The target was Septum-promoting GTP-binding protein 1, from fungi.

Target sequence: MDTQHNQQHQQHQQHQQHQQHQQHQQHQQHQQHQQHNTHTHDSGIPEKNTVTLKVGLIGDAQVGKTSLMVKYVENCFDEIYTQTLGVNFMERTINIKNTEITFSIWDLGGEAEFTNMLPLVATDAVAVLFMFDLSRKSTLNSIKDWYRQARGFNRTAIPFLVGTKYDVFVELPDQEQEEITKQAKRYAHAMNAPLIFSSTSASINIQKIFKIVISKAFDLRLKIPEIVHVGEPILLYQDV

Starting minibinder: RLTLKQIREFEKELRKLFRNFRKKYAKLRKKLKKEGGSDDDIKKGLRKAEEAHREAHRELMRELMKRFR

In silico complex, binder last:
Amino acid sequence: MDTQHNQQHQQHQQHQQHQQHQQHQQHQQHQQHQQHNTHTHDSGIPEKNTVTLKVGLIGDAQVGKTSLMVKYVENCFDEIYTQTLGVNFMERTINIKNTEITFSIWDLGGEAEFTNMLPLVATDAVAVLFMFDLSRKSTLNSIKDWYRQARGFNRTAIPFLVGTKYDVFVELPDQEQEEITKQAKRYAHAMNAPLIFSSTSASINIQKIFKIVISKAFDLRLKIPEIVHVGEPILLYQDV
Amino acid sequence: RLTLKQIREFEKELRKLFRNFRKKYAKLRKKLKKEGGSDDDIKKGLRKAEEAHREAHRELMRELMKRFR
């Protein structure tokens, strides 16, 4: 009856692989390569549970992937920290209850010459942030191809659609903001992905992205209110 | 064309580089604070460490990319 619980994925933890398990998962994903996702029903109580969640950042050059990573890990904004040669790695460890969670964050340079390193970023990722610049519609148009390529190397990662530079986006004409938001919502729906608008310089929705990663990886309820309207920094994650 | 073995090797090298930087950065920040430098002096010292790390990262990427040419 429930053979999938042990063999394939899942689960729930994945992802981390990600995460695990039925502590959090009605995972359809994610979660397994590690043990599994972690599914640890251990009885010998360690003083602290530890888990690593690999998160990949993918998108066109200059959309702010590295800046988001640096902002989350170091809690600072550094505009000099701009172009990624190849792949960059950072990690941050947080504690939630009795669990120490380490985010292993991998940032792929967006130039075409680095495409052959996509497997390094996508392999074993529990989540992939597909990032575009809200002020440059062409970077949103590129998301379809990035998504297709990443799925070639990892079919279980939870996709996120992340628009960056919201502080610049709000200065665009209202009609353009509505058009880009509508297209981003269509893409997120097709990808079955959370949609988040962010700004590293204004500290908008950066921490919430990673809270949602934890929520989806462990199938935990998250009570952050959604933000749905144009003119506000969109945060949509509950129906996906 | 990366193999899984190469992916693990890259992960190991990049993780080591980052972790070494974090240790040195934390020690330097503590040292600069203990020496009583101004906030600007501390920022300049930390910025130089960040620039050195970025250069070391570029060198590592060039080395690793040579293996796949």

All structures and outcomes here were predicted by computation, and none was measured in an experiment.

The first candidate changed binder Leu4 to Ile in helix 1, where the leucine grazed target Thr123. Computationally, it bound comparably to the reference, the best design so far and at this point the starting one. Isoleucine made the same faint contact and was not kept.

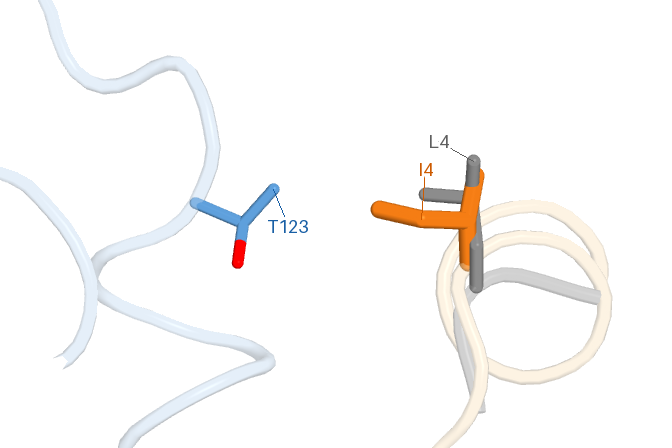
Leu4 to Ile beside target Thr123, with the old side chain gray, the new one orange and target residues blue. Here and below, any dashes link polar atoms that lie close in one sampled model; only those that persist from model to model count as bonds in the text.

Leu2 to Ile altered the binder's opening loop, which brushed target Asn116, Met117 and Leu120. Against the reference, predicted binding was about the same. Isoleucine settled against target Pro119, apparently trading one modest contact for another, and was set aside.

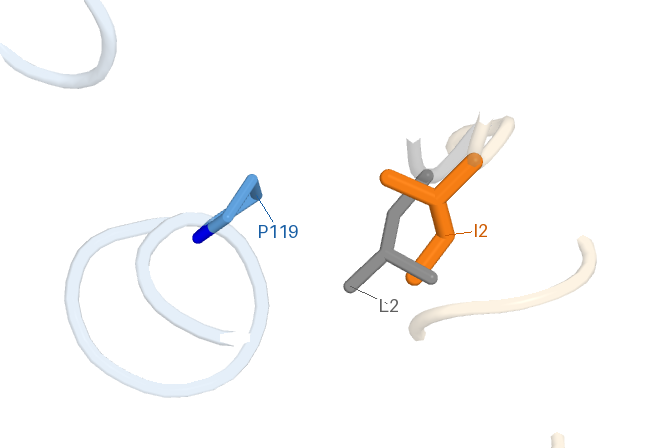
Leu2 to Ile near target Pro119, with the old binder laid onto the new pose.

Next came Arg15 to His in helix 1, where the arginine lay against target Phe89. Modelled binding was essentially unaffected. Histidine touched both Phe89 and Trp106, but reaching a second aromatic ring brought no evident gain, and the reference stood.

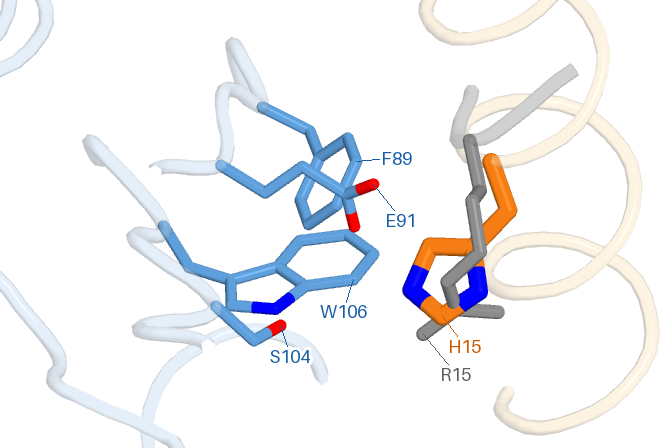
Arg15 to His among target Phe89, Glu91, Ser104 and Trp106.

Arg15 to Lys was paired with Phe18 to Tyr. The arginine rested on target Phe89, and the phenylalanine on the strand residues Phe89, Met90 and Glu91. The pair increased the predicted affinity and became the reference. The pose shifted, lysine reached Trp106 as well as Phe89, and tyrosine kept the old ring's contacts. Histidine had also reached Trp106 without benefit, so the added hydroxyl may have mattered, but neither substitution was tested alone.

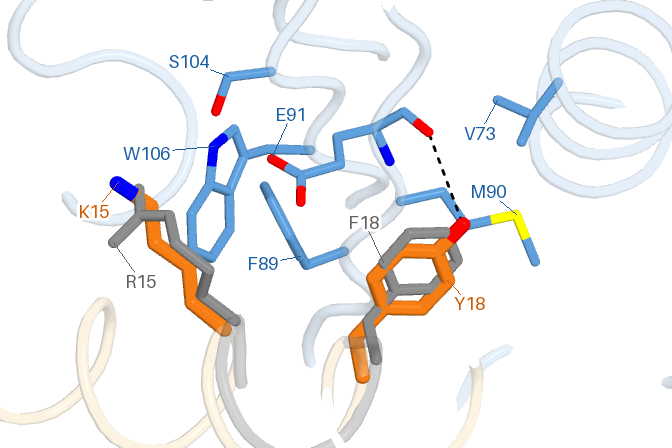
Arg15 to Lys and Phe18 to Tyr near target Phe89, Met90, Glu91 and Trp106.

His57 to Asn lay in helix 2, where the histidine hydrogen-bonded to the backbone of target Val87. In the computation, this candidate compared favorably with the reference and replaced it. Asparagine kept that bond and added one to target Asn88, plausibly because its compact amide can both donate and accept. The pose shifted again, bringing binder Leu2 and Phe10 against target Met117, and binder Arg62 against target Leu85.

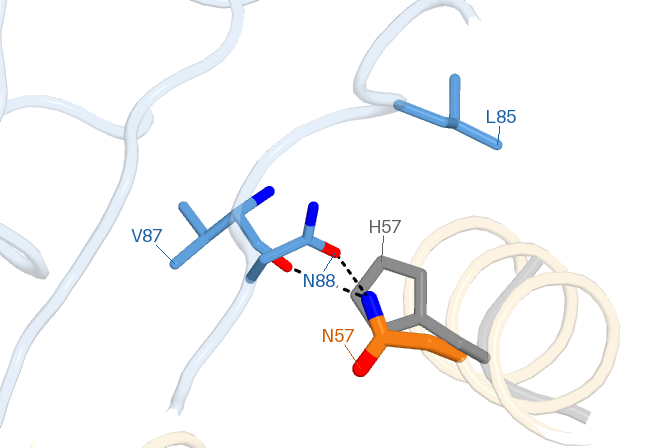
His57 to Asn beside target Leu85, Val87 and Asn88.

Glu51 to Arg and Arg58 to Lys were combined in helix 2. The glutamate skimmed target Ile80, and the arginine leaned on Leu85. Candidate and reference were predicted to bind about equally. Arg51 still only skimmed Ile80, while Lys58 kept Leu85 and hydrogen-bonded to Thr82. That bond may have offered little over bonding to water, and neither substitution was retained.

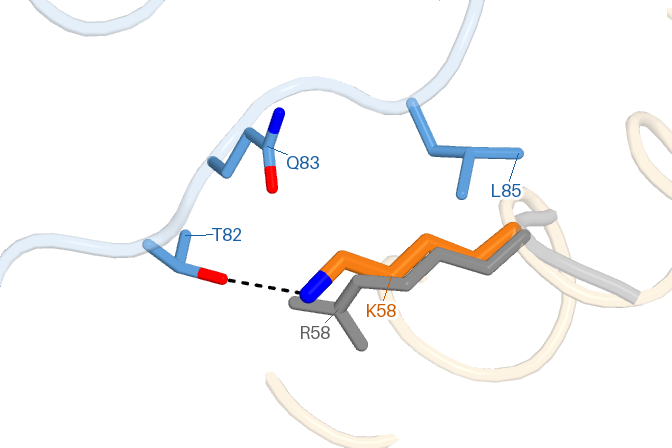
Arg58 to Lys near target Thr82, Gln83 and Leu85.

Glu11 to Met came with Lys15 to Trp, both in helix 1. The glutamate formed a salt bridge with target Lys54 and touched Trp106, while the lysine lay across Phe89 and Trp106. Predicted binding was greatly diminished, and the pair was dropped. Methionine touched Lys54 and Trp106 but could not pair charges. The new tryptophan kept Phe89 and hydrogen-bonded to Glu91, but left Trp106. Binder Leu2 and Phe10 also lost target Met117, and Leu2 lost Pro119. The missing salt bridge, the bulky ring or both could have been responsible.

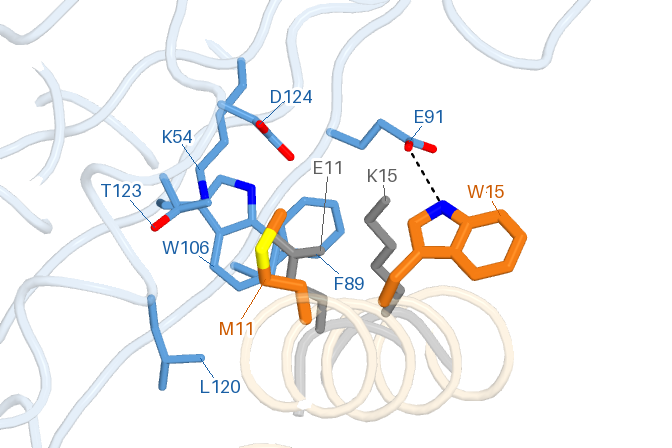
Glu11 to Met and Lys15 to Trp near target Lys54, Phe89, Glu91 and Trp106.

Arg8 to Ala shortened a helix 1 side chain that formed a salt bridge with target Asp124. This decreased the predicted affinity, so arginine stayed. Alanine made no lasting contact with the target, though this candidate could not separate the loss of charge from the loss of a long polar side chain.

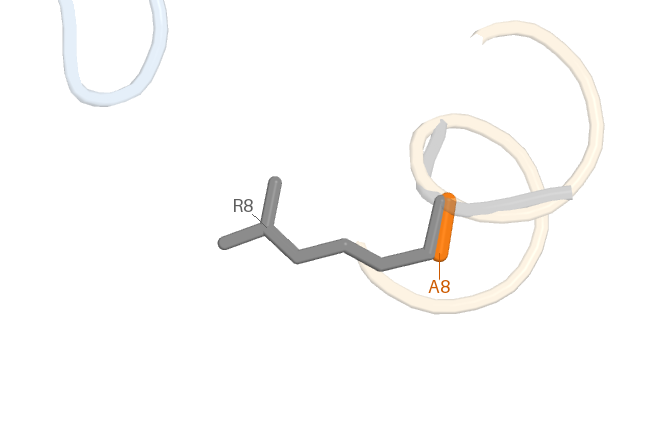
Arg8 to Ala, with the old binder laid onto the new pose and no target residue near enough to draw.

Arg47 to Lys in helix 2 accompanied Arg69 to His at the binder's tail, and neither arginine had a persistent target contact. Computationally, the candidate bound much like the reference, which remained. The new residues were equally detached, and binder Phe10 lost target Met117 at no apparent cost.

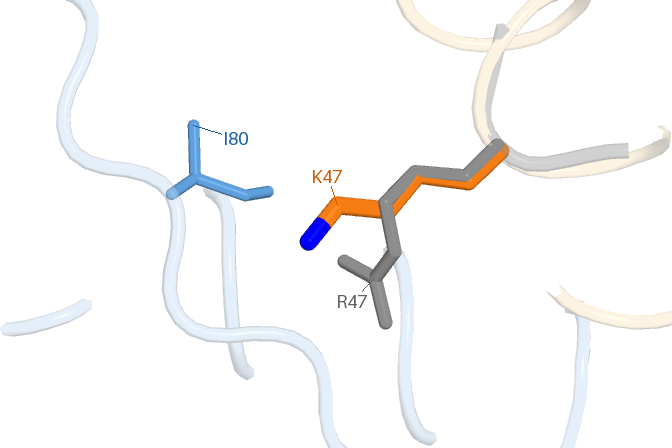
Arg47 to Lys near target Ile80.

Arg8 to Glu was tried with Phe68 to Ile. The arginine paired with target Asp124, and the phenylalanine, late in helix 2, sat against Asn116 and Met117. Predicted binding was about level with the reference, and the pair was not kept. Glu8 made no stable contact, Ile68 only brushed the old partners, and binder Met65 lost Met117. The contacts did not explain why glutamate was tolerated when alanine was not. Unless Ile68 compensated, the salt bridge itself seemed dispensable.

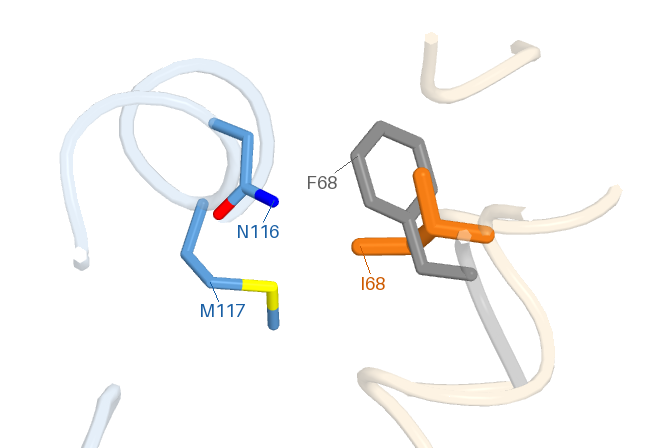
Phe68 to Ile beside target Asn116 and Met117.

Leu4 to Met and Arg58 to Glu replaced residues that grazed target Thr123 and rested on Leu85, respectively. Modelled binding was largely unaffected, and the reference held. Methionine met Thr123 more fully and glutamate kept Leu85, while binder Asn57 lost its bond to target Asn88. Arginine, lysine and glutamate at position 58 all contacted Leu85, suggesting that the carbon stem mattered more than the charge.

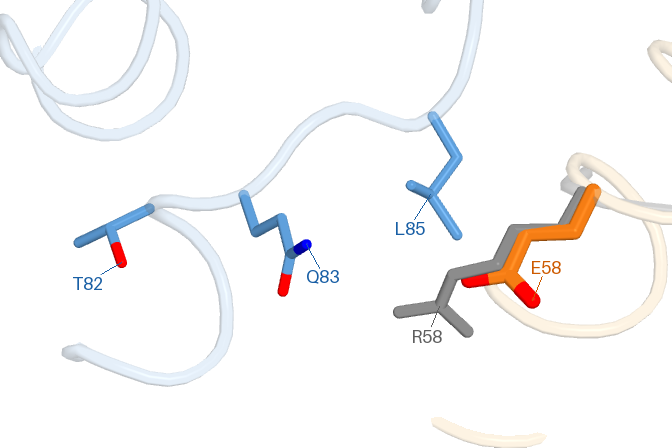
Arg58 to Glu near target Thr82, Gln83 and Leu85.

Glu50 to Thr and Arg54 to Leu sat a turn apart in helix 2. The glutamate lay near the like-charged target Glu74, and the arginine lightly touched Asp78 and Thr82. Together they increased the predicted affinity, and this became the reference. Threonine brushed target Val70, Glu74 and Met90, while leucine nestled against Thr66 and Ile80. Binder Tyr25 met target Glu74, Arg47 hydrogen-bonded to the target's Glu79 backbone, and Asn57 closed on target Asn88. Binder Leu2, Met61 and Met65 lost target Pro119, Met117 and Phe114, respectively. Relieved repulsion and new hydrophobic contact were both plausible causes.

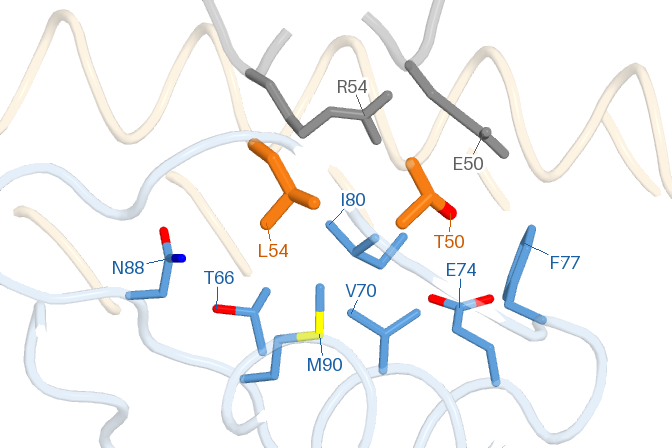
Glu50 to Thr and Arg54 to Leu among target Thr66, Val70, Glu74, Ile80 and Met90.

Tyr18 to Lys was combined with Arg22 to Ile in helix 1. The tyrosine covered target Phe89, Met90 and Glu91 and by now hydrogen-bonded to the Glu91 backbone, while the arginine formed a salt bridge with Glu74. The computed comparison was strongly unfavorable, and the candidate was discarded. The binder took a different pose, with lysine holding only Phe89, through side-chain contact and a bond to its backbone, and isoleucine detached. Losing the broad ring and the charge pair together probably unseated the helix.

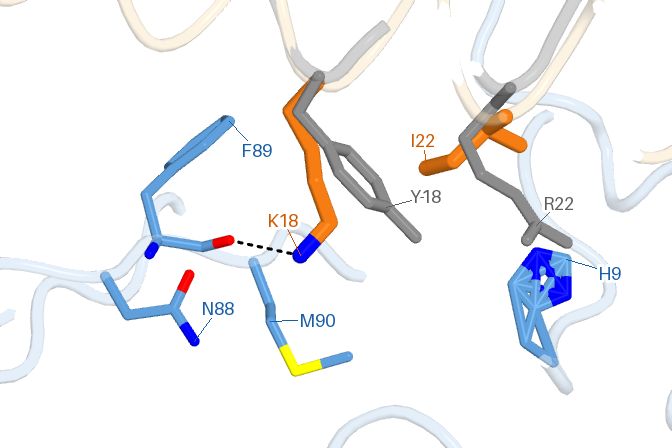
Tyr18 to Lys and Arg22 to Ile near target Asn88, Phe89 and Met90, with the old binder laid onto the new pose.

Arg47 to Asp replaced the residue bonded to the backbone of target Glu79. Candidate and reference were expected to bind about the same. Aspartate touched target Cys76 and sat near the like-charged Asp78. Tolerance of this charge reversal suggested a peripheral position, and arginine was retained.

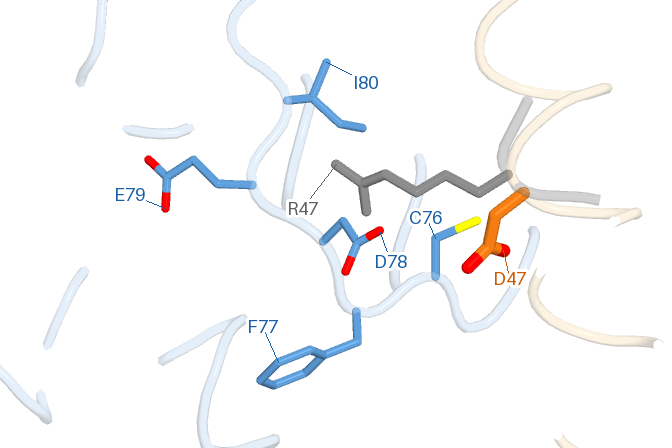
Arg47 to Asp beside the target loop from Cys76 to Ile80.

Met61 to Ala altered a helix 2 residue lying along target Leu85, Gly86 and Val87. Predicted binding was diminished, and methionine stayed. Alanine only grazed Val87 and Met117, probably too short to cover this hydrophobic stretch. Binder Leu54 moved from target Ile80 toward Asn88 and Met90, binder Met65 lost target Leu85, and binder Arg19 lost its salt bridge to target Glu91.

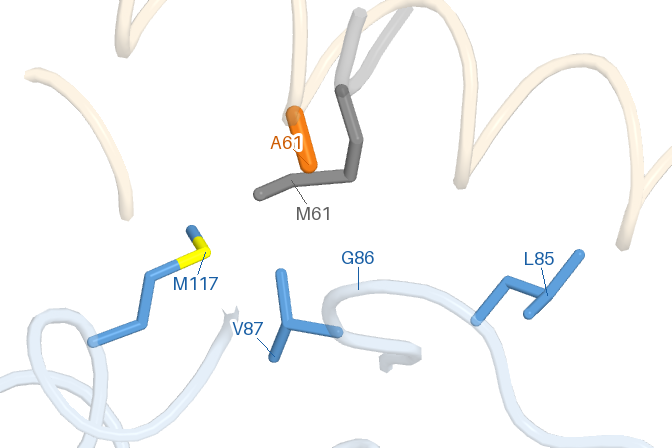
Met61 to Ala near target Leu85, Gly86, Val87 and Met117.

Glu51 to Arg was paired with Met65 to Gln in helix 2. The glutamate had no regular contact, and the methionine lay against target Leu85 and Met117. The pair did not appreciably alter the predicted affinity and was not adopted. Arginine formed a salt bridge with target Asp78, while glutamine held the methionine's partners only loosely. Binder Arg47 lost its backbone bond, and Leu54 traded target Ile80 for Tyr81. Gains and losses may have cancelled.

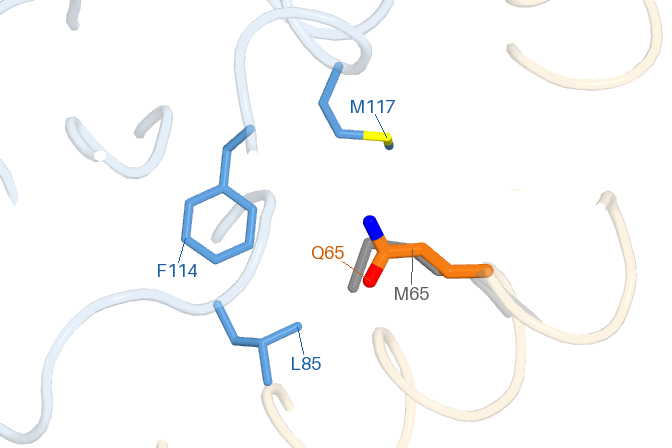
Met65 to Gln near target Leu85, Phe114 and Met117.

The best design overall carried Arg15 to Lys, Phe18 to Tyr, Glu50 to Thr, Arg54 to Leu and His57 to Asn. It was predicted to bind far better than the starting design, with a confidently modelled interface.

Final sequence: RLTLKQIREFEKELKKLYRNFRKKYAKLRKKLKKEGGSDDDIKKGLRKATEAHLEANRELMRELMKRFR

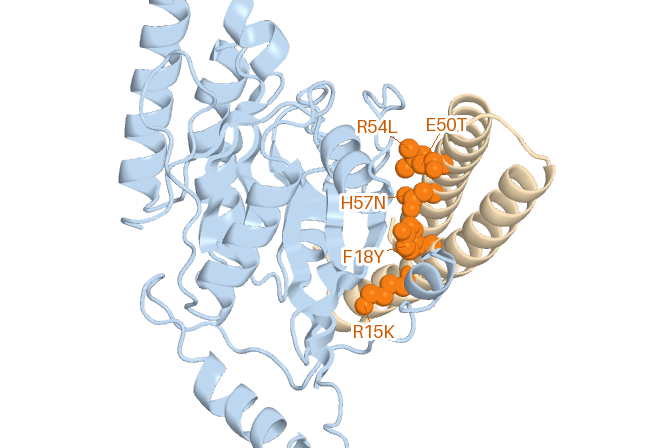
The final complex, with the target pale blue, the binder pale orange and side chains that differ from the start as orange spheres.

On helix 1, the predictions favored an aromatic residue at binder position 18, ideally tyrosine, over target Phe89 to Glu91, and a moderately sized residue such as Lys15 across Phe89 and Trp106. They favored keeping binder Glu11 opposite target Lys54 and Arg22 opposite Glu74, although each was tested only in a pair. Binder Ile7, Phe10 and Leu14, never substituted, supplied hydrophobic contact with target Met117, Pro119, Leu120 and Trp106.

On helix 2, the predictions favored an amide at position 57 for target Val87 and Asn88, a long hydrophobic residue at 61 along Leu85 to Val87, and an uncharged residue at 50, near Glu74, together with leucine at 54 against Thr66 and Ile80. Binder positions 2, 4, 47, 51 and 58 tolerated the substitutions tried. The changes to avoid were alanine at 8 or 61, Met11 with Trp15, and Lys18 with Ile22.